Q: The target is a post-transcriptional regulator from Bacilli, possibly one domain of it: MNQSHQYGRFYKQVKPALESKIEEFKIFGYEQVKEKELWDYLTKKKWKKPKEEVQMYEIIADILSAKIGDVMNFTTVEAFKLGDFTLDDEEERKELLK

The starting design is a 94-residue minibinder: MSRRERERRLERLRELLMLILTGEFPETAREVERNRDDPEVRRRLLRQLREIVALAARLPRRAREIGGEGGPIVREIERYYRRMLREYRAIAAR

Computed backbone of the complex, before any changes:
Amino acid sequence: MNQSHQYGRFYKQVKPALESKIEEFKIFGYEQVKEKELWDYLTKKKWKKPKEEVQMYEIIADILSAKIGDVMNFTTVEAFKLGDFTLDDEEERKELLK
Amino acid sequence: MSRRERERRLERLRELLMLILTGEFPETAREVERNRDDPEVRRRLLRQLREIVALAARLPRRAREIGGEGGPIVREIERYYRRMLREYRAIAAR
Repeated sequence: MNQSHQYGRFYKQVKPALESKIEEFKIFGYEQVKEKELWDYLTKKKWKKPKEEVQMYEIIADILSAKIGDVMNFTTVEAFKLGDFTLDDEEERKELLK
Repeated sequence: MSRRERERRLERLRELLMLILTGEFPETAREVERNRDDPEVRRRLLRQLREIVALAARLPRRAREIGGEGGPIVREIERYYRRMLREYRAIAAR
């Protein structure tokens, strides 16, 4: 569980929102997106410049508004940065982005 | 989708609604009342309260998509949301 981000103090409280969003992604065919991928997208991309006086409802709103395309784009770019992307992963990435 | 999977998804939405109902909504509502004599602060807090209600409105919508009209957990989520909405309207009218 990665809680190093400034908003990590809310993680336990907003976990039901994260779980709800992951279940939503699953019903639309994106089972491979786990809570880690969603949280990584939120903390490293969406909240790259966190607010000092953020309220929990704002965090919940951002979680529930996360779009699968944005999460997938971020996850794919991060995989390329690690340099271990393969042809098989490329085919899976294409399926994820449809 | 299995019945157990559907029920788990609905229970998570109910849990999220209860988090809002027992936390930020009543806390913000109390702050509106504490600041009733400061119009600028009251306006800001009412705006925040409205945003919380708008967030919460998404939960019964999603619940109906998962569980359909008339499911017992769906009806419970709708009932709690309607109560919150009524209270918000009462606070805003003061």

Where does it sit?

A: On a helical surface. The binder's first helix lies along target Pro16, Glu19 and Glu23, and its second covers target Tyr57, Ile60 and Ala61. All structures and outcomes here are computed predictions, not measurements.

Q: Should the binder change I52V be considered a gain in binding?

A: No, it is predicted to lose binding. Binder Ile52, in the second helix, rests against target Tyr57. Valine may be too short here, but the mutant cannot be placed reliably.

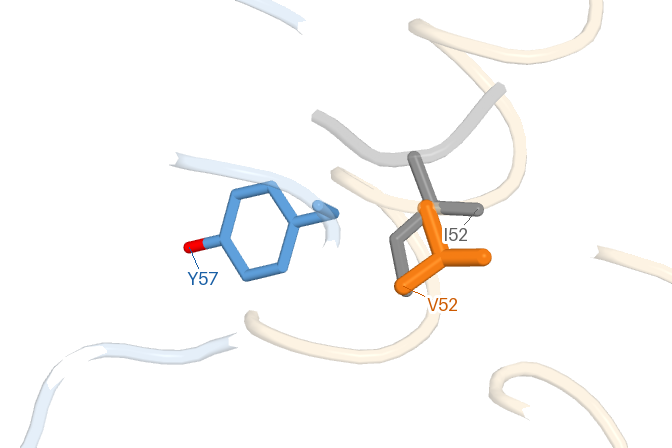
I52V beside target Tyr57, with the old side chain gray, the new one orange and the target blue. Dashes in these pictures mark polar contacts in a single prediction; the text follows the consensus of the predictions, so the two can differ.

Q: Is L19R likely to hurt the interaction?

A: Yes, it is predicted to hurt badly. Binder Leu19, in the first helix, touches target Met56. A charge probably suits that greasy neighbour poorly, though arginine's position is uncertain.

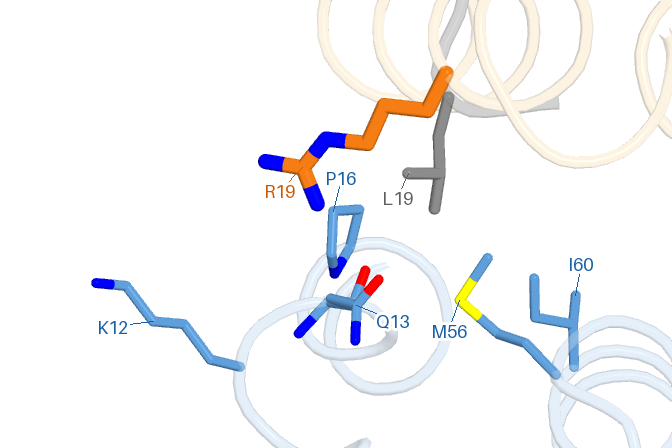
L19R laid onto the earlier pose, with target Lys12, Gln13, Pro16, Met56 and Ile60.

Q: Where does L19A stand relative to the running best?

A: Behind it, in the prediction, and with no dependable pose. Alanine presumably cannot reach target Met56 as leucine does.

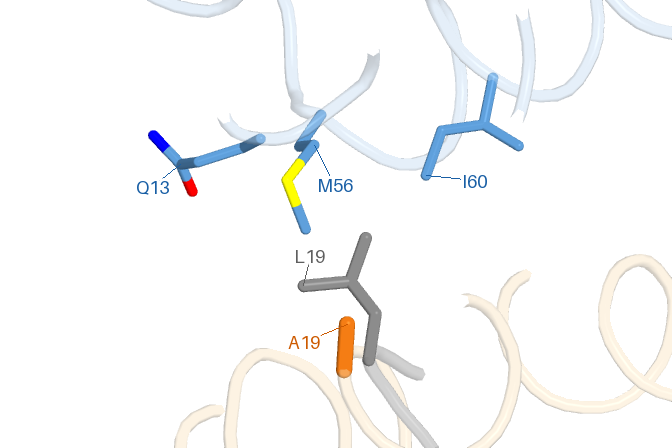
L19A with target Gln13, Met56 and Ile60.

Q: Is R58Y harmful or helpful?

A: Very harmful, as modelled. Binder Arg58, in the second helix, hydrogen-bonds to target Ser65. A rigid ring may fit badly there, but the mutant's contacts are unresolved.

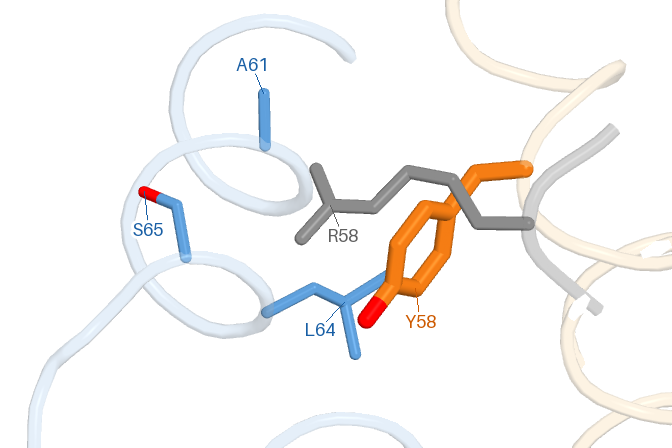
R58Y with target Ala61, Leu64 and Ser65.

Q: With L55F+R58A+L59S, should we expect improvement?

A: No, expect a steep decline. Binder Leu55 nestles against target Tyr57, Ile60 and Ala61, while binder Leu59 grazes target Leu64. Both change as the Ser65 partner is removed, and with no convincing pose, blame cannot be divided.

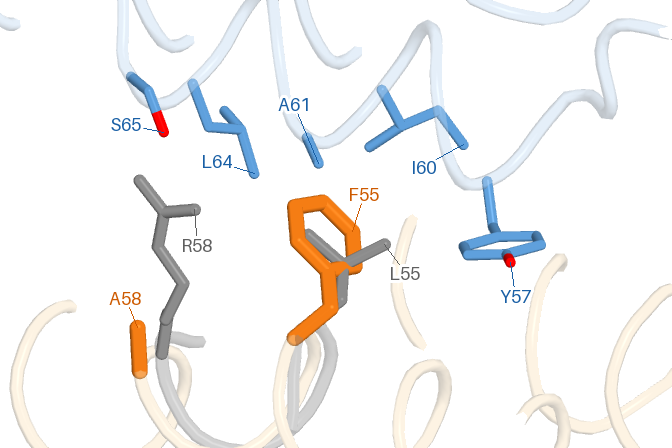
L55F+R58A laid onto the earlier pose, with target Tyr57, Ile60, Ala61, Leu64 and Ser65.

Q: Would you expect I52V+R58D+G71H to destabilise the complex?

A: Yes, destabilisation is predicted. The mutant alters the partners of target Tyr57 and Ser65, plus a loop glycine with no lasting target contact. Its placement is too uncertain to explain the loss.

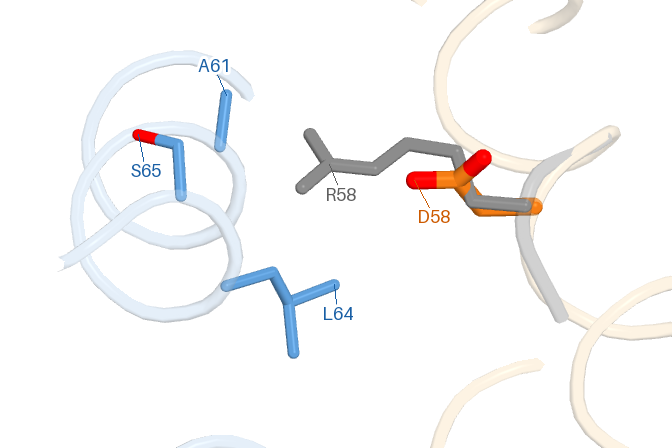
R58D with target Ala61, Leu64 and Ser65.

Q: Does E15R+Q48N+I52L gain binding?

A: No, predicted binding falls sharply. Binder Glu15 lies against target Pro16, and binder Gln48 and Ile52 against target Tyr57. Reshaping two of that ring's neighbours may be costly, but no reliable pose shows it. The starting design remains the running best.

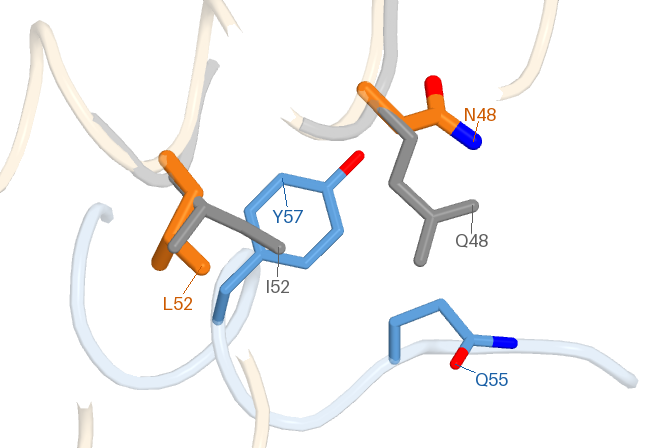
Q48N+I52L laid onto the earlier pose, with target Gln55 and Tyr57.

Q: Is E24D+D37R likely to hurt the interaction?

A: No, it is predicted to help greatly, and becomes the running best. Binder Glu24, in the first helix, touches target Met56 and Tyr57 and hydrogen-bonds to their backbone; Asp24 keeps the Tyr57 contacts. A shorter acid may hold that backbone with less flexibility. Binder loop position 37 has no steady contact before or after, but neither change is tested alone.

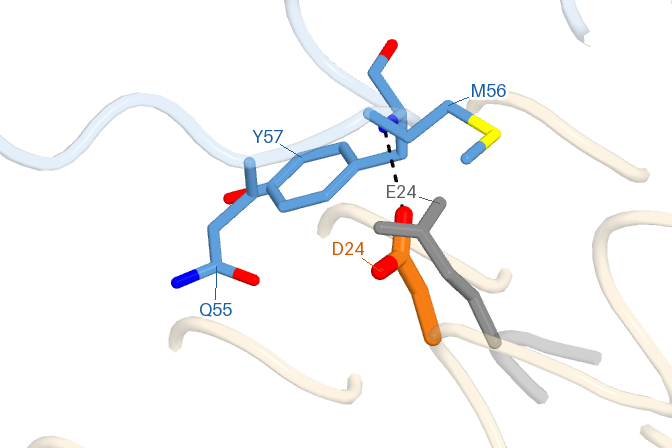
E24D with target Gln55, Met56 and Tyr57.

Q: Where does I20L stand against this running best?

A: Ahead in predicted binding, so it is carried forward. Binder Ile20, in the first helix, has no consistent target contact, whereas Leu20 reaches target Tyr57. Moving the branch outward seems to add nonpolar cover for the ring.

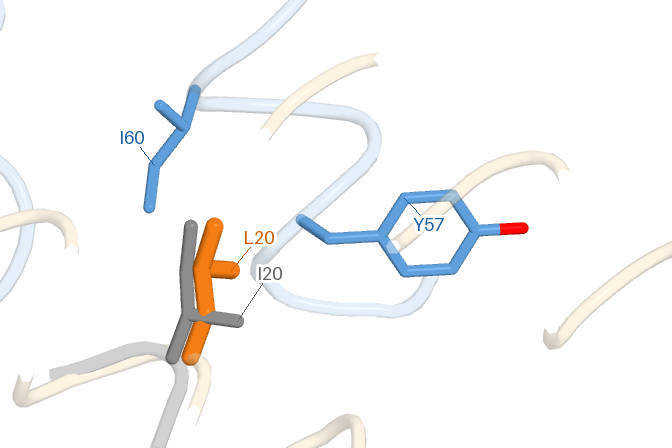
I20L with target Tyr57 and Ile60.

Q: On this background, is I52V harmful or helpful?

A: Neither, according to the prediction, so it is not kept. Both side chains touch target Tyr57. The same change sets back the starting design; perhaps the ring's new neighbours make the extra methyl group dispensable.

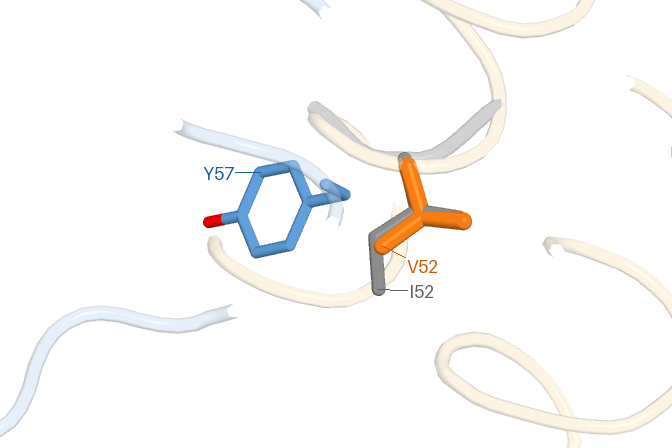
I52V with target Tyr57.

Q: If we introduce L55I, should the binder improve?

A: No, expect a decline. Binder Ile55 retains target Tyr57 and Ala61 but misses Ile60. Binder Leu16 also loses target Ile60, and binder Glu51 its packing against Tyr57, although binder Arg9 gains target Glu23. Branching near the backbone seems to loosen this patch.

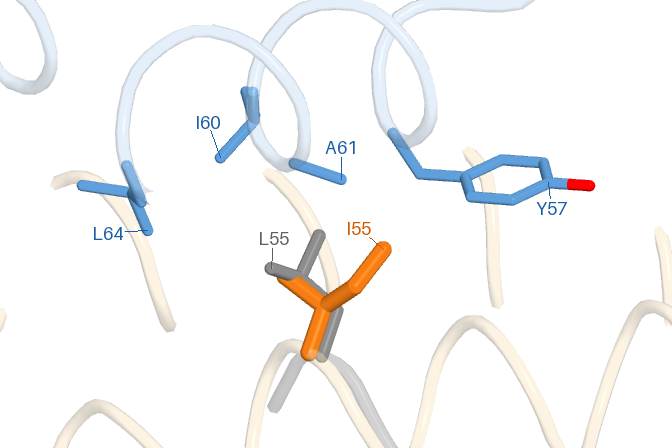
L55I with target Tyr57, Ile60, Ala61 and Leu64.

Q: Would G70R destabilise the complex?

A: No, computed stability stays about the same, and the running best stands. Neither residue at this binder loop position engages the target steadily.

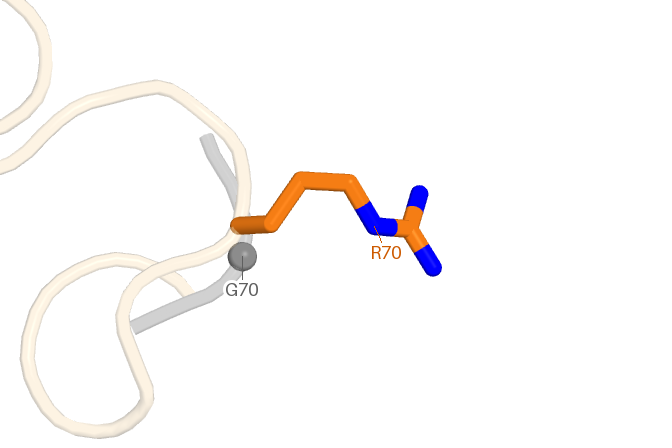
G70R, with no target residue near enough to draw.

Q: Should Q48M+L55E count as a gain in binding?

A: No, a large loss is predicted. Binder residue 48 moves from target Tyr57 to Gln55, and residue 55 loses target Ile60. Binder Arg58 releases target Ser65, though binder Asp24 gains packing and a backbone hydrogen bond with target Met56. An acid in a nonpolar patch is a plausible cause, but is not isolated.

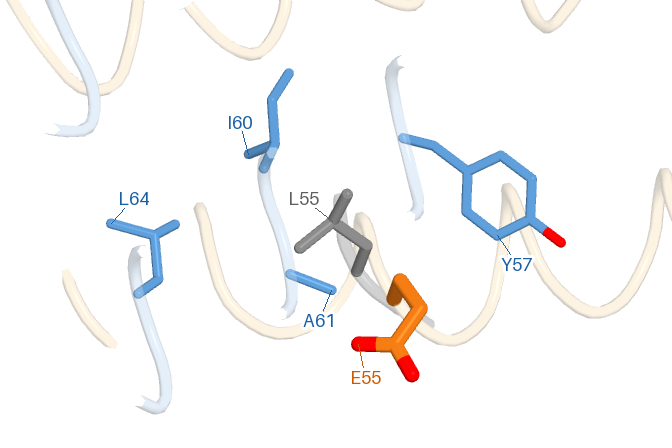
L55E with target Tyr57, Ile60, Ala61 and Leu64.

Q: Is L16I+I52V+E65A likely to hurt?

A: No, it is expected to help, and becomes the running best. Binder Ile16 keeps target Pro16 and Ala17 but gives up Ile60, binder Val52 still meets Tyr57, and binder position 65 remains without steady contact. Binder Arg12 gains target Ser20 and a salt bridge to target Glu23, which binder Arg9 now touches, while binder Leu19 leaves target Met56. The first helix may settle differently, but no single change earns the credit.

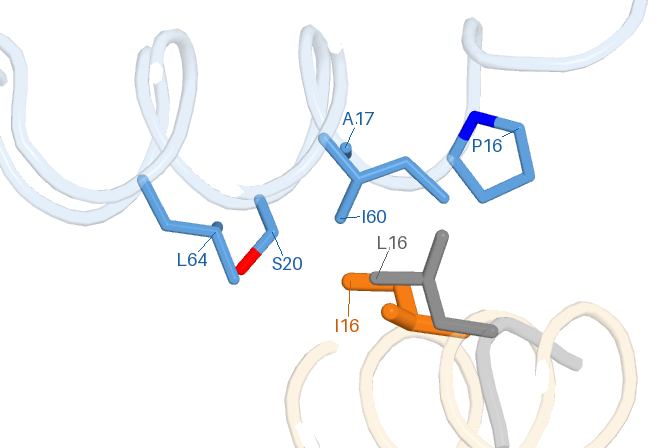
L16I with target Pro16, Ala17, Ser20, Ile60 and Leu64.

Q: Where does R58D alone stand?

A: Level with the running best, as modelled, and it is not adopted. The hydrogen bond to target Ser65 disappears, as does binder Arg12's bridge to target Glu23. Losing the Ser65 bond is therefore a doubtful explanation for R58Y, although the backgrounds differ.

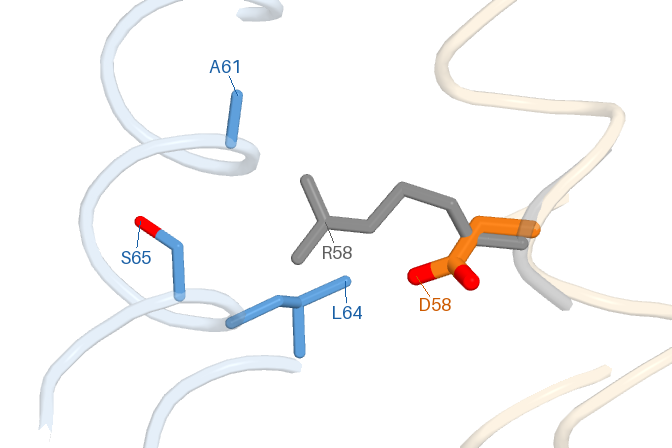
R58D with target Ala61, Leu64 and Ser65.

Q: Is R6I+E11G+I16L harmful or helpful?

A: Neither, by prediction, so the running best stays. Binder positions 6 and 11 have no steady contacts either way. Binder Leu16 regains target Ile60 and binder Arg62 leans on target Leu64, but binder Arg12 loses Ser20 and its Glu23 bridge, and binder Glu5 approaches that like-charged glutamate. These shifts may cancel.

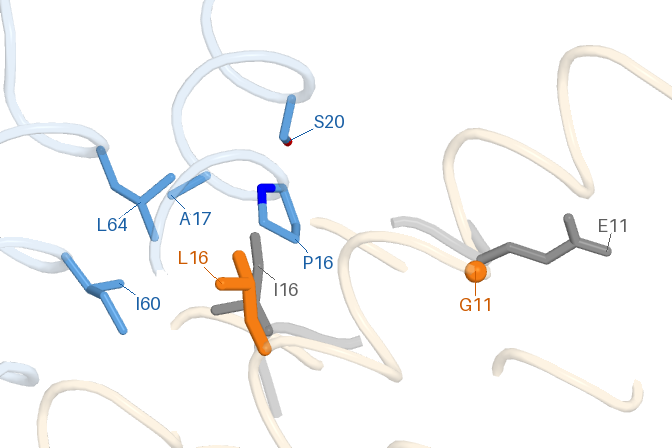
I16L+E11G with target Pro16, Ala17, Ser20, Ile60 and Leu64.

Q: Should we expect L19Q+R62Q to improve the binder?

A: No, expect a decline. Binder residue 19 trades contact with target Pro16 for a hydrogen bond to the target Gln13 backbone. Binder Arg62, despite nearby target Lys21, forms a salt bridge with target Glu24 and hydrogen-bonds to the target Leu64 backbone; glutamine does neither. Binder Arg12's bridge to Glu23 also goes. Either change could be responsible.

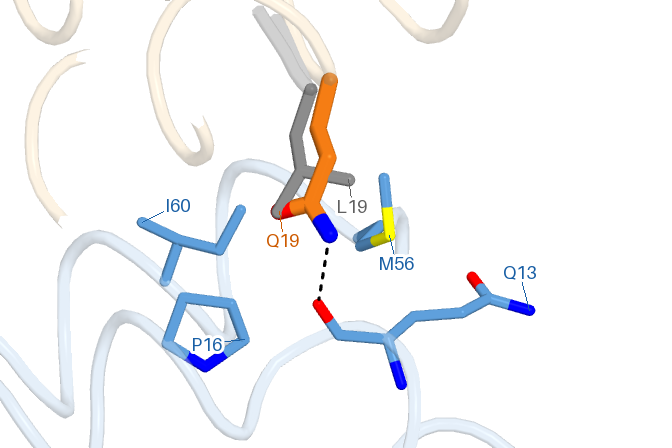
L19Q with target Gln13, Pro16, Met56 and Ile60.

Q: Would you expect E51Q+R64E to destabilise the complex?

A: No, predicted stability is about the same, and the pair is not kept. Binder Gln51 touches and hydrogen-bonds to target Tyr57 as Glu51 does, suggesting the charge is unnecessary. Binder position 64 has no regular target partner in either form.

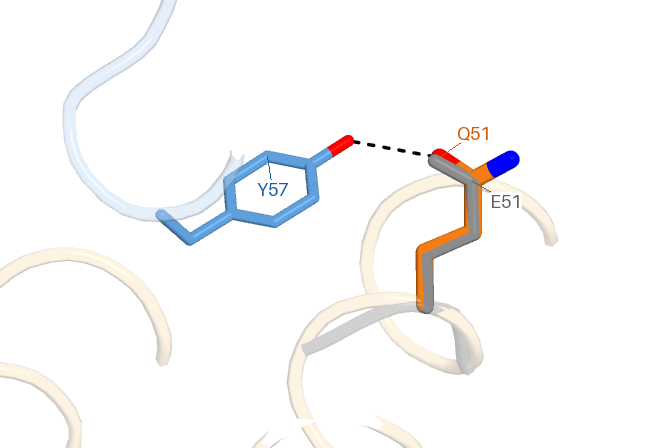
E51Q with target Tyr57.

Q: Which design is best overall?

A: The one carrying L16I+I20L+E24D+D37R+I52V+E65A, with a confidently modelled interface and predicted binding far ahead of the start: MSRRERERRLERLREILMLLLTGDFPETAREVERNRRDPEVRRRLLRQLREVVALAARLPRRARAIGGEGGPIVREIERYYRRMLREYRAIAAR

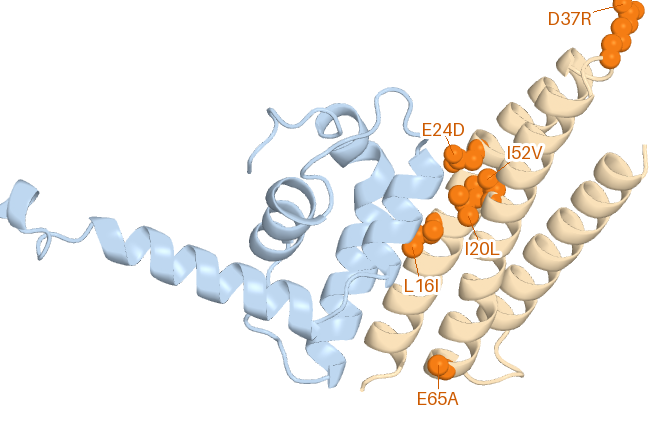
The final complex, with the target pale blue, the binder pale orange and side chains that differ from the start as orange spheres.

Q: What does this target want from a binder?

A: The predictions favor surrounding target Tyr57. Binder Leu20, Gln48, Val52 and Leu55 pack against it, glutamate or glutamine at 51 hydrogen-bonds to it, and Asp24, which arrives together with Arg37, holds its backbone. They also favor nonpolar side chains at binder 16 and 19 over target Pro16, and arginines at binder 12 and 62 facing target Glu19, Glu23 and Glu24, though neither arginine is tested alone.

They disfavor arginine or alanine at binder 19, tyrosine at 58, and isoleucine at 55, where phenylalanine and glutamate also appear only in losing combinations. Tolerance can depend on the surroundings: valine at binder 52 costs predicted binding at the start, but is accepted once target Tyr57 has its new neighbours.